Side-chain edits in a nanobody designed against a hemerythrin-like protein

A histidine, set where a helix gives way to a loop, marks this site on the target, a hemerythrin-like domain-containing protein from Flavihumibacter. All structures and binding effects described here are computed, not measured.

Target sequence: MQRAEALQPLSRQHKAALMTCLLVRKGVSRQAPIATIVDFIRKSWEQDIAPHMAAEENVLLPLLNSHPKGKAFAATILRDHDLIRTSITHLPMDGTNYRLLGDIADMLEQHIRYEERIVFQEMQAFIPADTLNKLHITESSTAPVCNTYPVHFWE

Starting nanobody: QVQLQESGGGLVQAGGSLRLSCAVSGSIRNILFMGWYRQAPGKQREFVASIIGGNLINYRDSVKGRFTISRDNAKNTVYLQMNSLKPEDTAVYYCNAKIRVGGPSTPPERYWGQGTQVTVSS

Backbone model:
């Protein structure tokens, strides 16, 4: 992987989030209890995804906005974060169904791949290495929910 | 400065149809959620339908198959097509939206319309 060292913490968090997306899709495919999938998504959101998005919004987006080539990336990331956050936090709405759960997983995965395949690749090219290395991304020592969730509804 | 204006309510016979509209005006950056809630006299406000982004749609179970939510992004307007109306659908219908008006450091906020009366007679 040719990921800049300063971005590697975010890429590790992306690997966990992609696993979360996979497990949600498996639960949907196996028609696992919706309440269990919702609980898994909420716990993953609270422990893993919300802090990850906050770190990007507080640390990554200001850097992107400080470069002309980064402004569109920052706007797209914020829009995607707003939509993902909104969709997850409205989950216990009446009528939650498997299609909605699958769509949330798809939206999160597509967003993560956009960051990895487009944004991180491009910003490594247009942001000087000295500037990029000033990023300070704190990582939790706590294992992600996808690794610790006790009900293996995806099996 | 953000305002939500509902329209399309009224009196209709059971089995009839109505189409509600809610237009969002003002300085907005992104509309993240648009939805409909309703409140009958003496009851709590309840969720009816929502659309997140352009394609994440949800309905209250009791209205599935009868009501359709849709959004016109160019007009910042959400619609609720209500078919096969029943007396129990009688309520004030409220538009609700979650909207980002400021930059990244300012969280999006929820806005409510004033409501529009829907009355379904038997």
């Amino acid at each position: 992987m040719q990921r800049a060292e300063a971005l590697q913490p975010l890429s590790r968090q992306h690997k966990a989030a992609l696993m979360t997306c996979l497990l949600v899709r498996k639960g949907v495919s196996r028609q696992a209890p919706i309440a269990t999938i919702v609980d898994f998504i909420r716990k993953s959101w609270e422990q893993d995804i919300a802090p990850h998005m906050a770190a990007e919004e507080n640390v990554l987006l200001p850097l992107l906005n400080s470069h002309p080539k980064g402004k569109a990336f920052a706007a797209t990331i914020l829009r995607d974060h707003d939509l993902i956050r909104t969709s997850i936090t409205h989950l216990p709405m009446d009528g939650t169904n498997y299609r909605l759960l699958g769509d949330i997983a798809d939206m999160l995965e597509q967003h993560i791949r956009y960051e990895e395949r487009i944004v991180f690749q491009e910003m490594q090219a247009f942001i000087p290495a000295d500037t990029l290395n000033k990023l300070h991304i704190t990582e939790s020592s706590t294992a992600p929910v996808c690794n610790t969730y006790p009900v293996h509804f995806w099996e | 400065q953000v305002q939500l204006q509902e329209s399309g309510g009224g009196l209709v016979q059971a089995g009839g149809s109505l189409r509600l509209s809610c237009a969002v005006s003002g300085s907005i950056r992104n509309i993240l959620f648009m939805g409909w809630y309703r409140q009958a006299p003496g009851k709590q406000r309840e969720f009816v339908a929502s659309i997140i982004g352009g394609n994440l749609i949800n309905y209250r179970d009791s209205v599935k198959g009868r009501f359709t939510i849709s959004r016109d992004n160019a007009k910042n307007t959400v619609y609720l097509q209500m078919n096969s109306l029943k007396p129990e659908d009688t309520a004030v219908y409220y538009c609700n939206a979650k909207i980002r008006v400021g930059g990244p450091s300012t969280p999006p906020e929820r806005y409510w319309g004033q409501g529009t009366q829907v009355t379904v007679s038997s």

Numbering is sequential along each chain and follows no antibody scheme. Initially, the binder's CDR1 meets target D82 and H90, CDR2 covers a patch including target S87 and D103, CDR3 reaches target L78, D82 and H90, and the framework meets target D94. Each variant is made from, and compared with, the parent, meaning the best design so far. Edited positions always belong to the binder.

F33->Y + R110->D changes a CDR1 ring lying against target H90 and a CDR3 arginine hydrogen-bonded to it. The model suggests that the pair leaves affinity higher than before, and this variant becomes the parent. Y33 rests on target T86 as well as H90, while D110 only grazes the histidine. Broader aromatic contact may help, though neither edit is isolated.

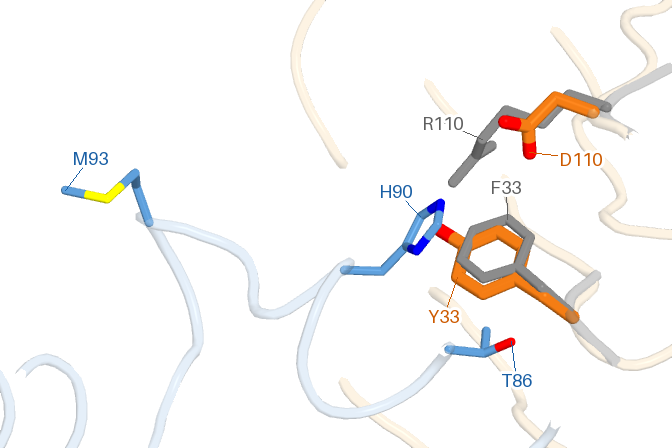
F33->Y + R110->D beside target T86 and H90, with old side chains gray, new ones orange and target residues blue. These views use one predicted model apiece and draw its polar contacts as dashes; the discussion ignores those that don't recur across predictions.

In N30->R + R100->K + P108->S, CDR1's N30 skims target R79, while in CDR3 R100 lies along target L78 and salt-bridges target D82, which P108 brushes. With these edits, predicted binding stays about level, and the parent is kept. R30 and K100 both pair with target D82, but R30 meets the like-charged target R79 and packing on target L78 is lost, so gains and losses may cancel.

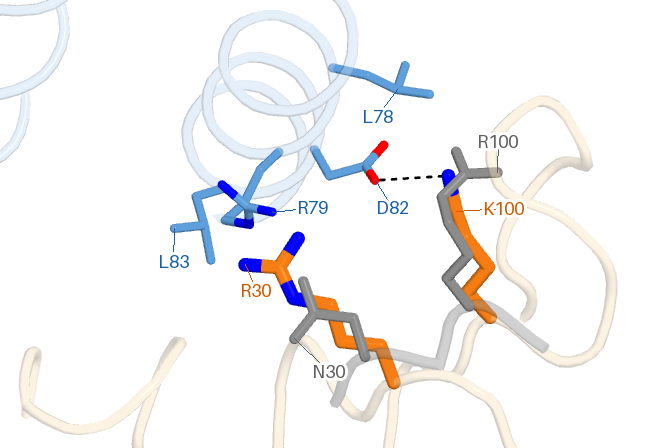
N30->R + R100->K beside target L78, R79 and D82.

I52->E + Y59->W + R100->N alters CDR2's I52, which sits against target S87, and Y59, which grazes target G95, along with the arginine paired with target D82. The predicted result is that binding deteriorates sharply. No reliable pose emerges. Putting charge at a packed position and removing a salt bridge are both plausible costs.

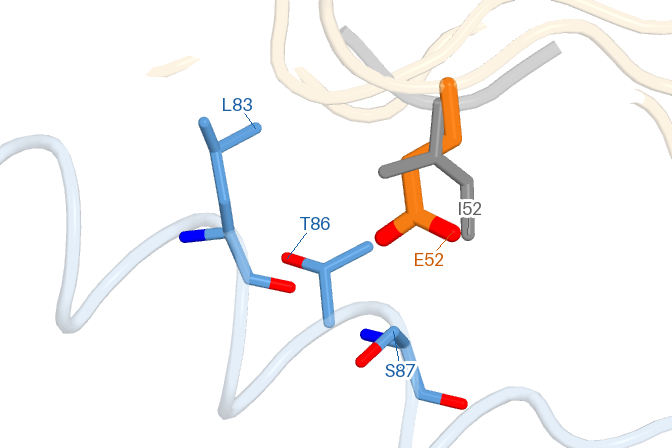
I52->E overlaid on the parent's pose, with target L83, T86 and S87.

L56->P + Y59->L + R100->K replaces the CDR2 leucine resting on target D103, the tyrosine near target G95 and the arginine at target D82. Predicted binding worsens greatly, and the binder cannot be placed with confidence. Since K100 is tolerated in an earlier variant, suspicion falls on CDR2, where proline could distort the backbone.

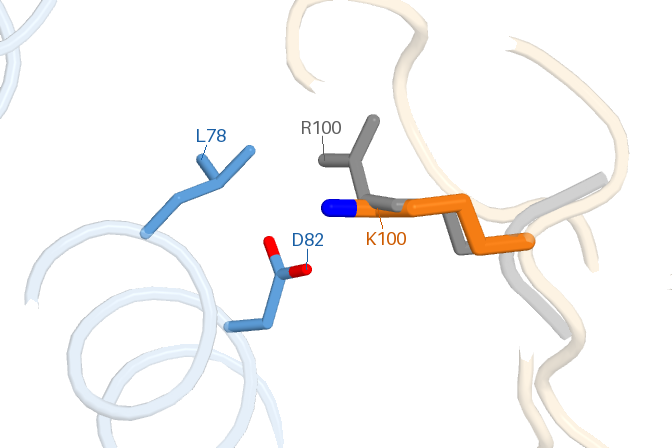
R100->K overlaid on the parent's pose, with target L78 and D82.

In N58->W + K98->S + D110->A, CDR2's N58 hydrogen-bonds to the backbone of target G95 and contacts target L100. CDR3's K98 leans on target H90, which D110 brushes. The model suggests that these edits leave affinity far lower. The binder shifts, bringing W58 onto target T86 and H90 and giving up packing at target D94 and L78. Tryptophan may not fit the asparagine's niche.

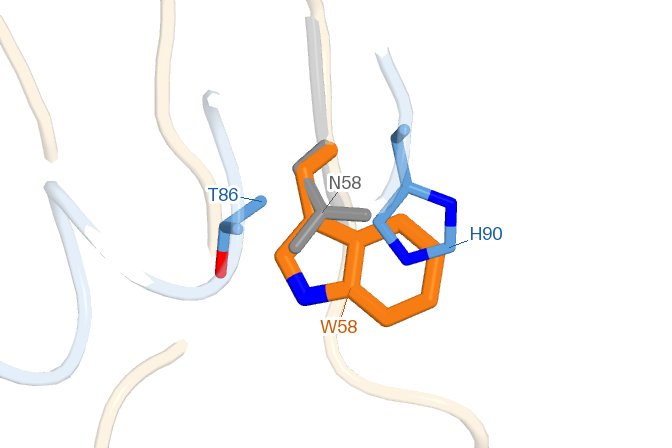
N58->W with target T86 and H90, the parent overlaid on the variant's pose.

L56->R + Y59->F + P108->L changes the leucine on target D103 and residues lightly touching target G95 and D82. When these edits are made, computed binding drops steeply. There is no dependable pose. Although arginine could in principle pair with the aspartate, the nearby target L100 and M107 may suit leucine better.

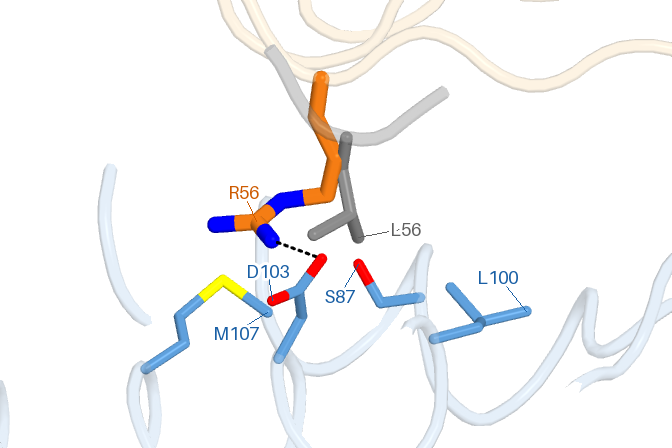
L56->R beside target L100, D103 and M107.

I52->S + K98->L + R100->Y replaces side chains contacting target S87, H90 and D82, respectively. The prediction is that binding deteriorates severely. No convincing complex forms, perhaps because serine fills less space than isoleucine and tyrosine cannot supply a salt bridge.

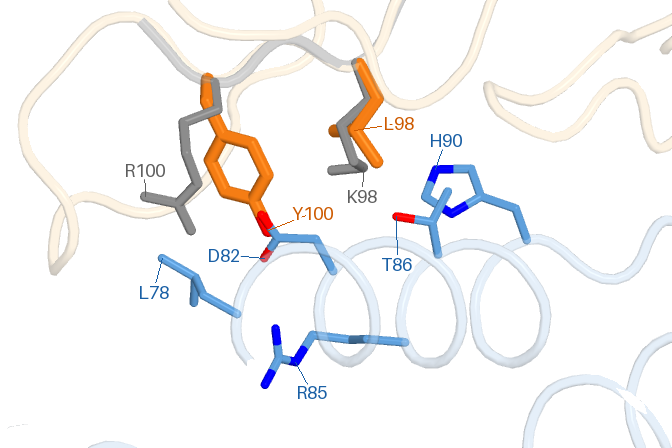
K98->L + R100->Y overlaid on the parent's pose, with target L78, D82 and H90.

I52->V + G53->F + R100->Y again edits the partners of target S87 and D82, plus a CDR2 glycine skimming target L83. Modelled binding worsens greatly, with the pose unresolved. The lost positive charge is a likely contributor, and phenylalanine may crowd the helix.

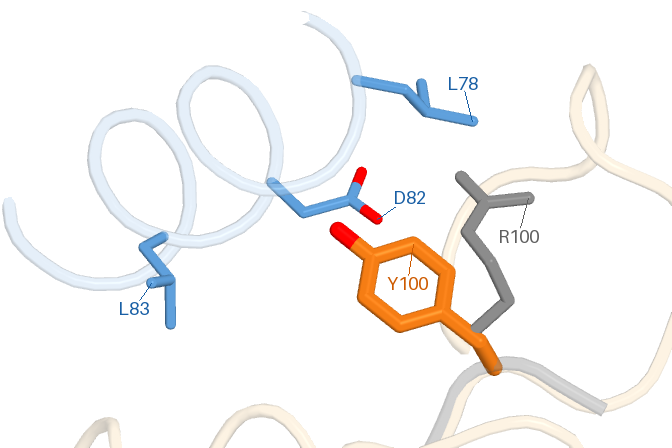
R100->Y overlaid on the parent's pose, with target L78, D82 and L83.

R100->W alone replaces the arginine that contacts target L78 and pairs with target D82. The model suggests that this leaves affinity far lower, and it finds no trustworthy pose. Here position 100 is isolated: a bulky neutral ring seems a poor substitute for a flexible cation facing an aspartate.

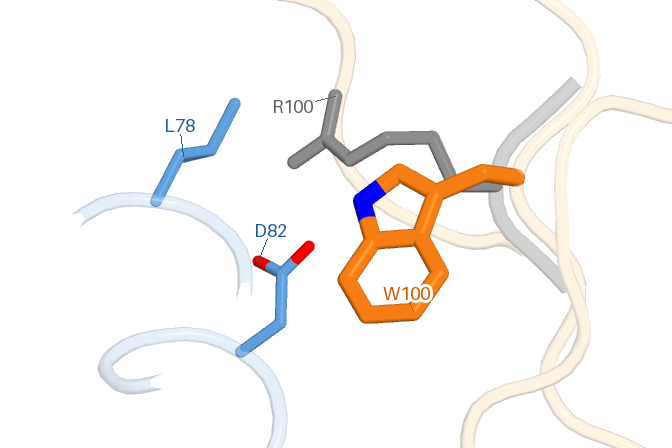
R100->W overlaid on the parent's pose, with target L78 and D82.

I52->W + L56->N + P108->L changes the residues against target S87 and D103 and the proline near target D82. With these edits, predicted binding goes down markedly. The binder's placement is uncertain. Tryptophan may be too large for its position, and asparagine too polar to replace leucine.

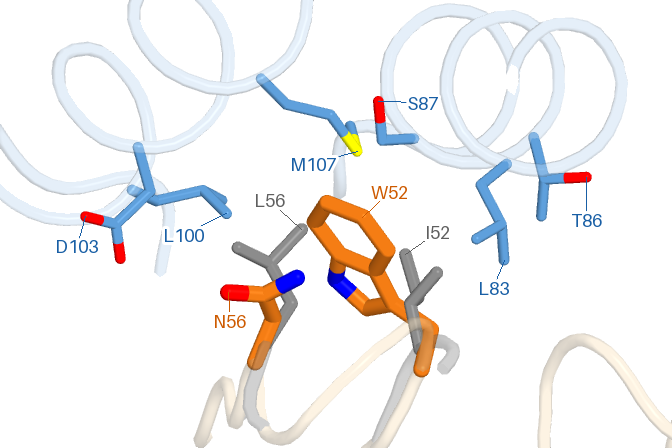
I52->W + L56->N overlaid on the parent's pose, with target S87, L100 and D103.

N30->R lengthens a side chain that only just reaches target R79. The predicted result is that binding holds roughly steady, so the parent stays. R30 now lies against target R79, and the binder's L56 gains contact with target M107. Repulsion between the arginines may offset the added packing.

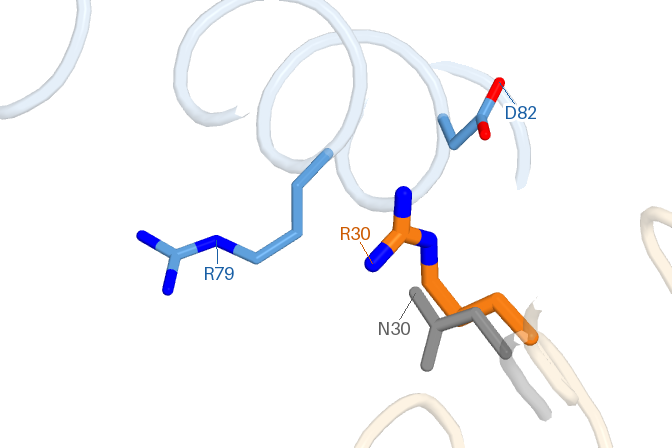
N30->R beside target R79 and D82.

I52->W + Y59->F edits the isoleucine on target S87 and the tyrosine grazing target G95. Computed binding worsens sharply, and no credible pose is found. Because phenylalanine merely drops a hydroxyl at the periphery, crowding by W52 is the likelier cause.

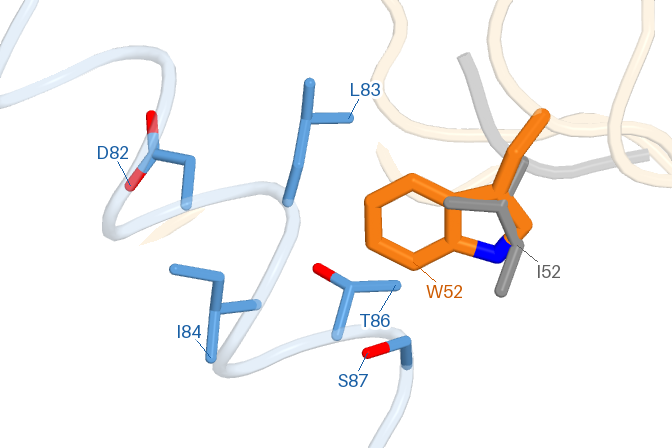
I52->W overlaid on the parent's pose, with target L83, T86 and S87.

T106->S trims a CDR3 residue with no lasting target contact. The model suggests that affinity remains about where it was, and the edit is not kept. Serine also makes no consistent contact, which probably explains the indifference, although framework R60 loses its packing against target D94.

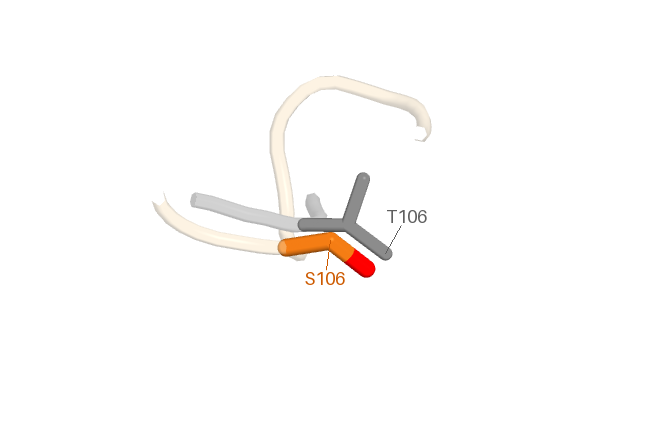
T106->S, with no target residue near enough to draw.

N30->H + P104->M changes the asparagine near target R79 and a CDR3 proline resting on target L78. With both made, predicted binding essentially stays put, as does the parent. H30 has no stable partner, while M104 reaches target L61 as well as L78. The extra hydrophobic contact brings no evident net benefit.

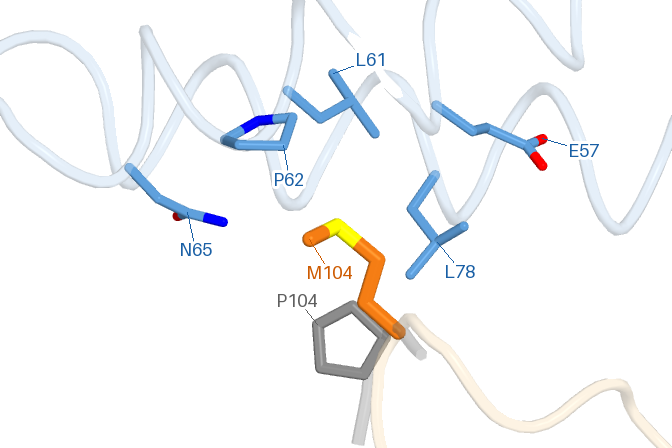
P104->M beside target L61 and L78.

N30->R + G53->N + Y59->F edits residues that lightly touch target R79, L83 and G95, respectively. The prediction is that binding improves, and this variant becomes the parent. R30 settles against target R79 and N53 against target L83, F59 stays peripheral, and the binder's D110 gains a hydrogen bond to target H90. Since N30->R alone is neutral, N53 is a plausible contributor, but no variant isolates it.

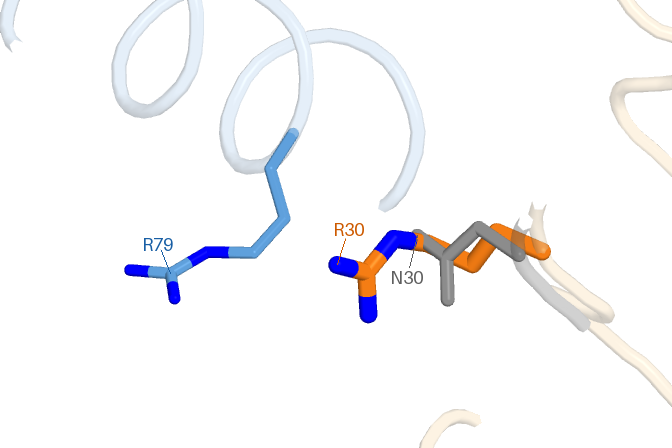
N30->R beside target R79.

P108->Q + D110->R replaces the proline brushing target D82 and the aspartate now hydrogen-bonded to target H90. Predicted binding worsens greatly, leaving no reliable pose. Losing that bond or loosening CDR3 could be responsible. The starting design does dock with R110, so any penalty for arginine probably depends on its neighbors.

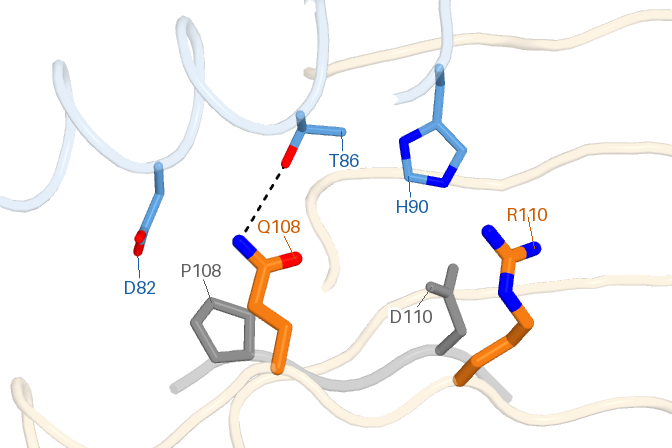
P108->Q + D110->R beside target D82, T86 and H90.

R100->K alone exchanges the arginine lying along target L78 and paired with target D82. The model suggests that this leaves affinity higher than before, and the edit is carried forward. K100 keeps the salt bridge, though it and P104 no longer press on target L78. The binder's P108 closes on target D82, and R30 hydrogen-bonds to the backbone of target R79 despite their like charges. The smaller cation may let the loops settle closer, a benefit not evident in its earlier combinations.

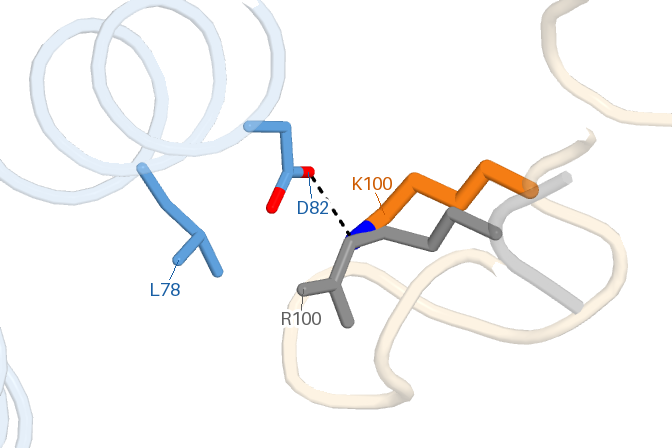
R100->K beside target L78 and D82.

In L32->N + Y33->F + D110->L, CDR1's L32 nestles among target D82, L83 and T86, Y33 covers target T86 and H90, and D110 hydrogen-bonds to that histidine. With these edits, predicted binding falls steeply, and the parent is retained. No pose is well defined. Since the starting design accommodates F33, the lost leucine packing or aspartate hydrogen bond seems more likely to blame.

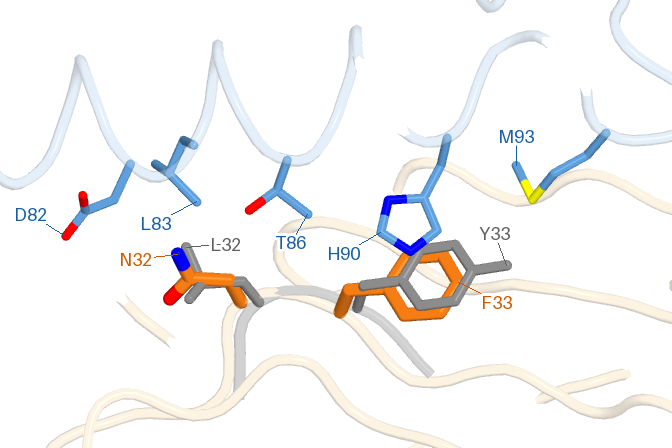
L32->N + Y33->F beside target D82, L83, T86 and H90.

The best design overall carries N30->R + F33->Y + G53->N + Y59->F + R100->K + R110->D. It is predicted to bind far better than the start, with a confidently modelled interface.

Final nanobody: QVQLQESGGGLVQAGGSLRLSCAVSGSIRRILYMGWYRQAPGKQREFVASIINGNLINFRDSVKGRFTISRDNAKNTVYLQMNSLKPEDTAVYYCNAKIKVGGPSTPPEDYWGQGTQVTVSS

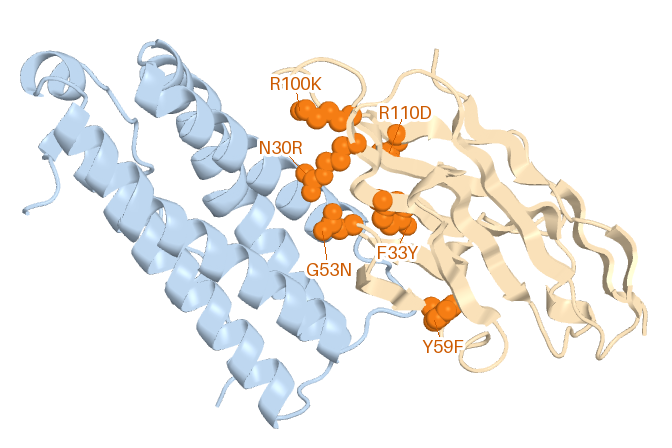
The whole final complex, with the target pale blue, the binder pale orange and side chains that differ from the start as orange spheres.

For this target, the predictions favor a flexible cation at binder position 100 facing target D82, with lysine preferred in the final setting. Along the same helix they favor aliphatic L32 and I52, with N53 against target L83. Around target H90 they favor aromatic Y33, the long side chain of K98 and hydrogen-bonding D110. The binder's L56 supplies packing at target D103, its small polar N58 hydrogen-bonds to target G95 and N97, and framework F47 and R60 meet target P92 and D94. Positions 30, 104 and 106 appear more forgiving.

The clearest thing to avoid is a large neutral side chain at position 100. Less certainly, because the evidence comes from combined edits, the predictions also disfavor bulky or polar replacements for I52, tryptophan at 58, and giving up L32, L56, K98 or D110.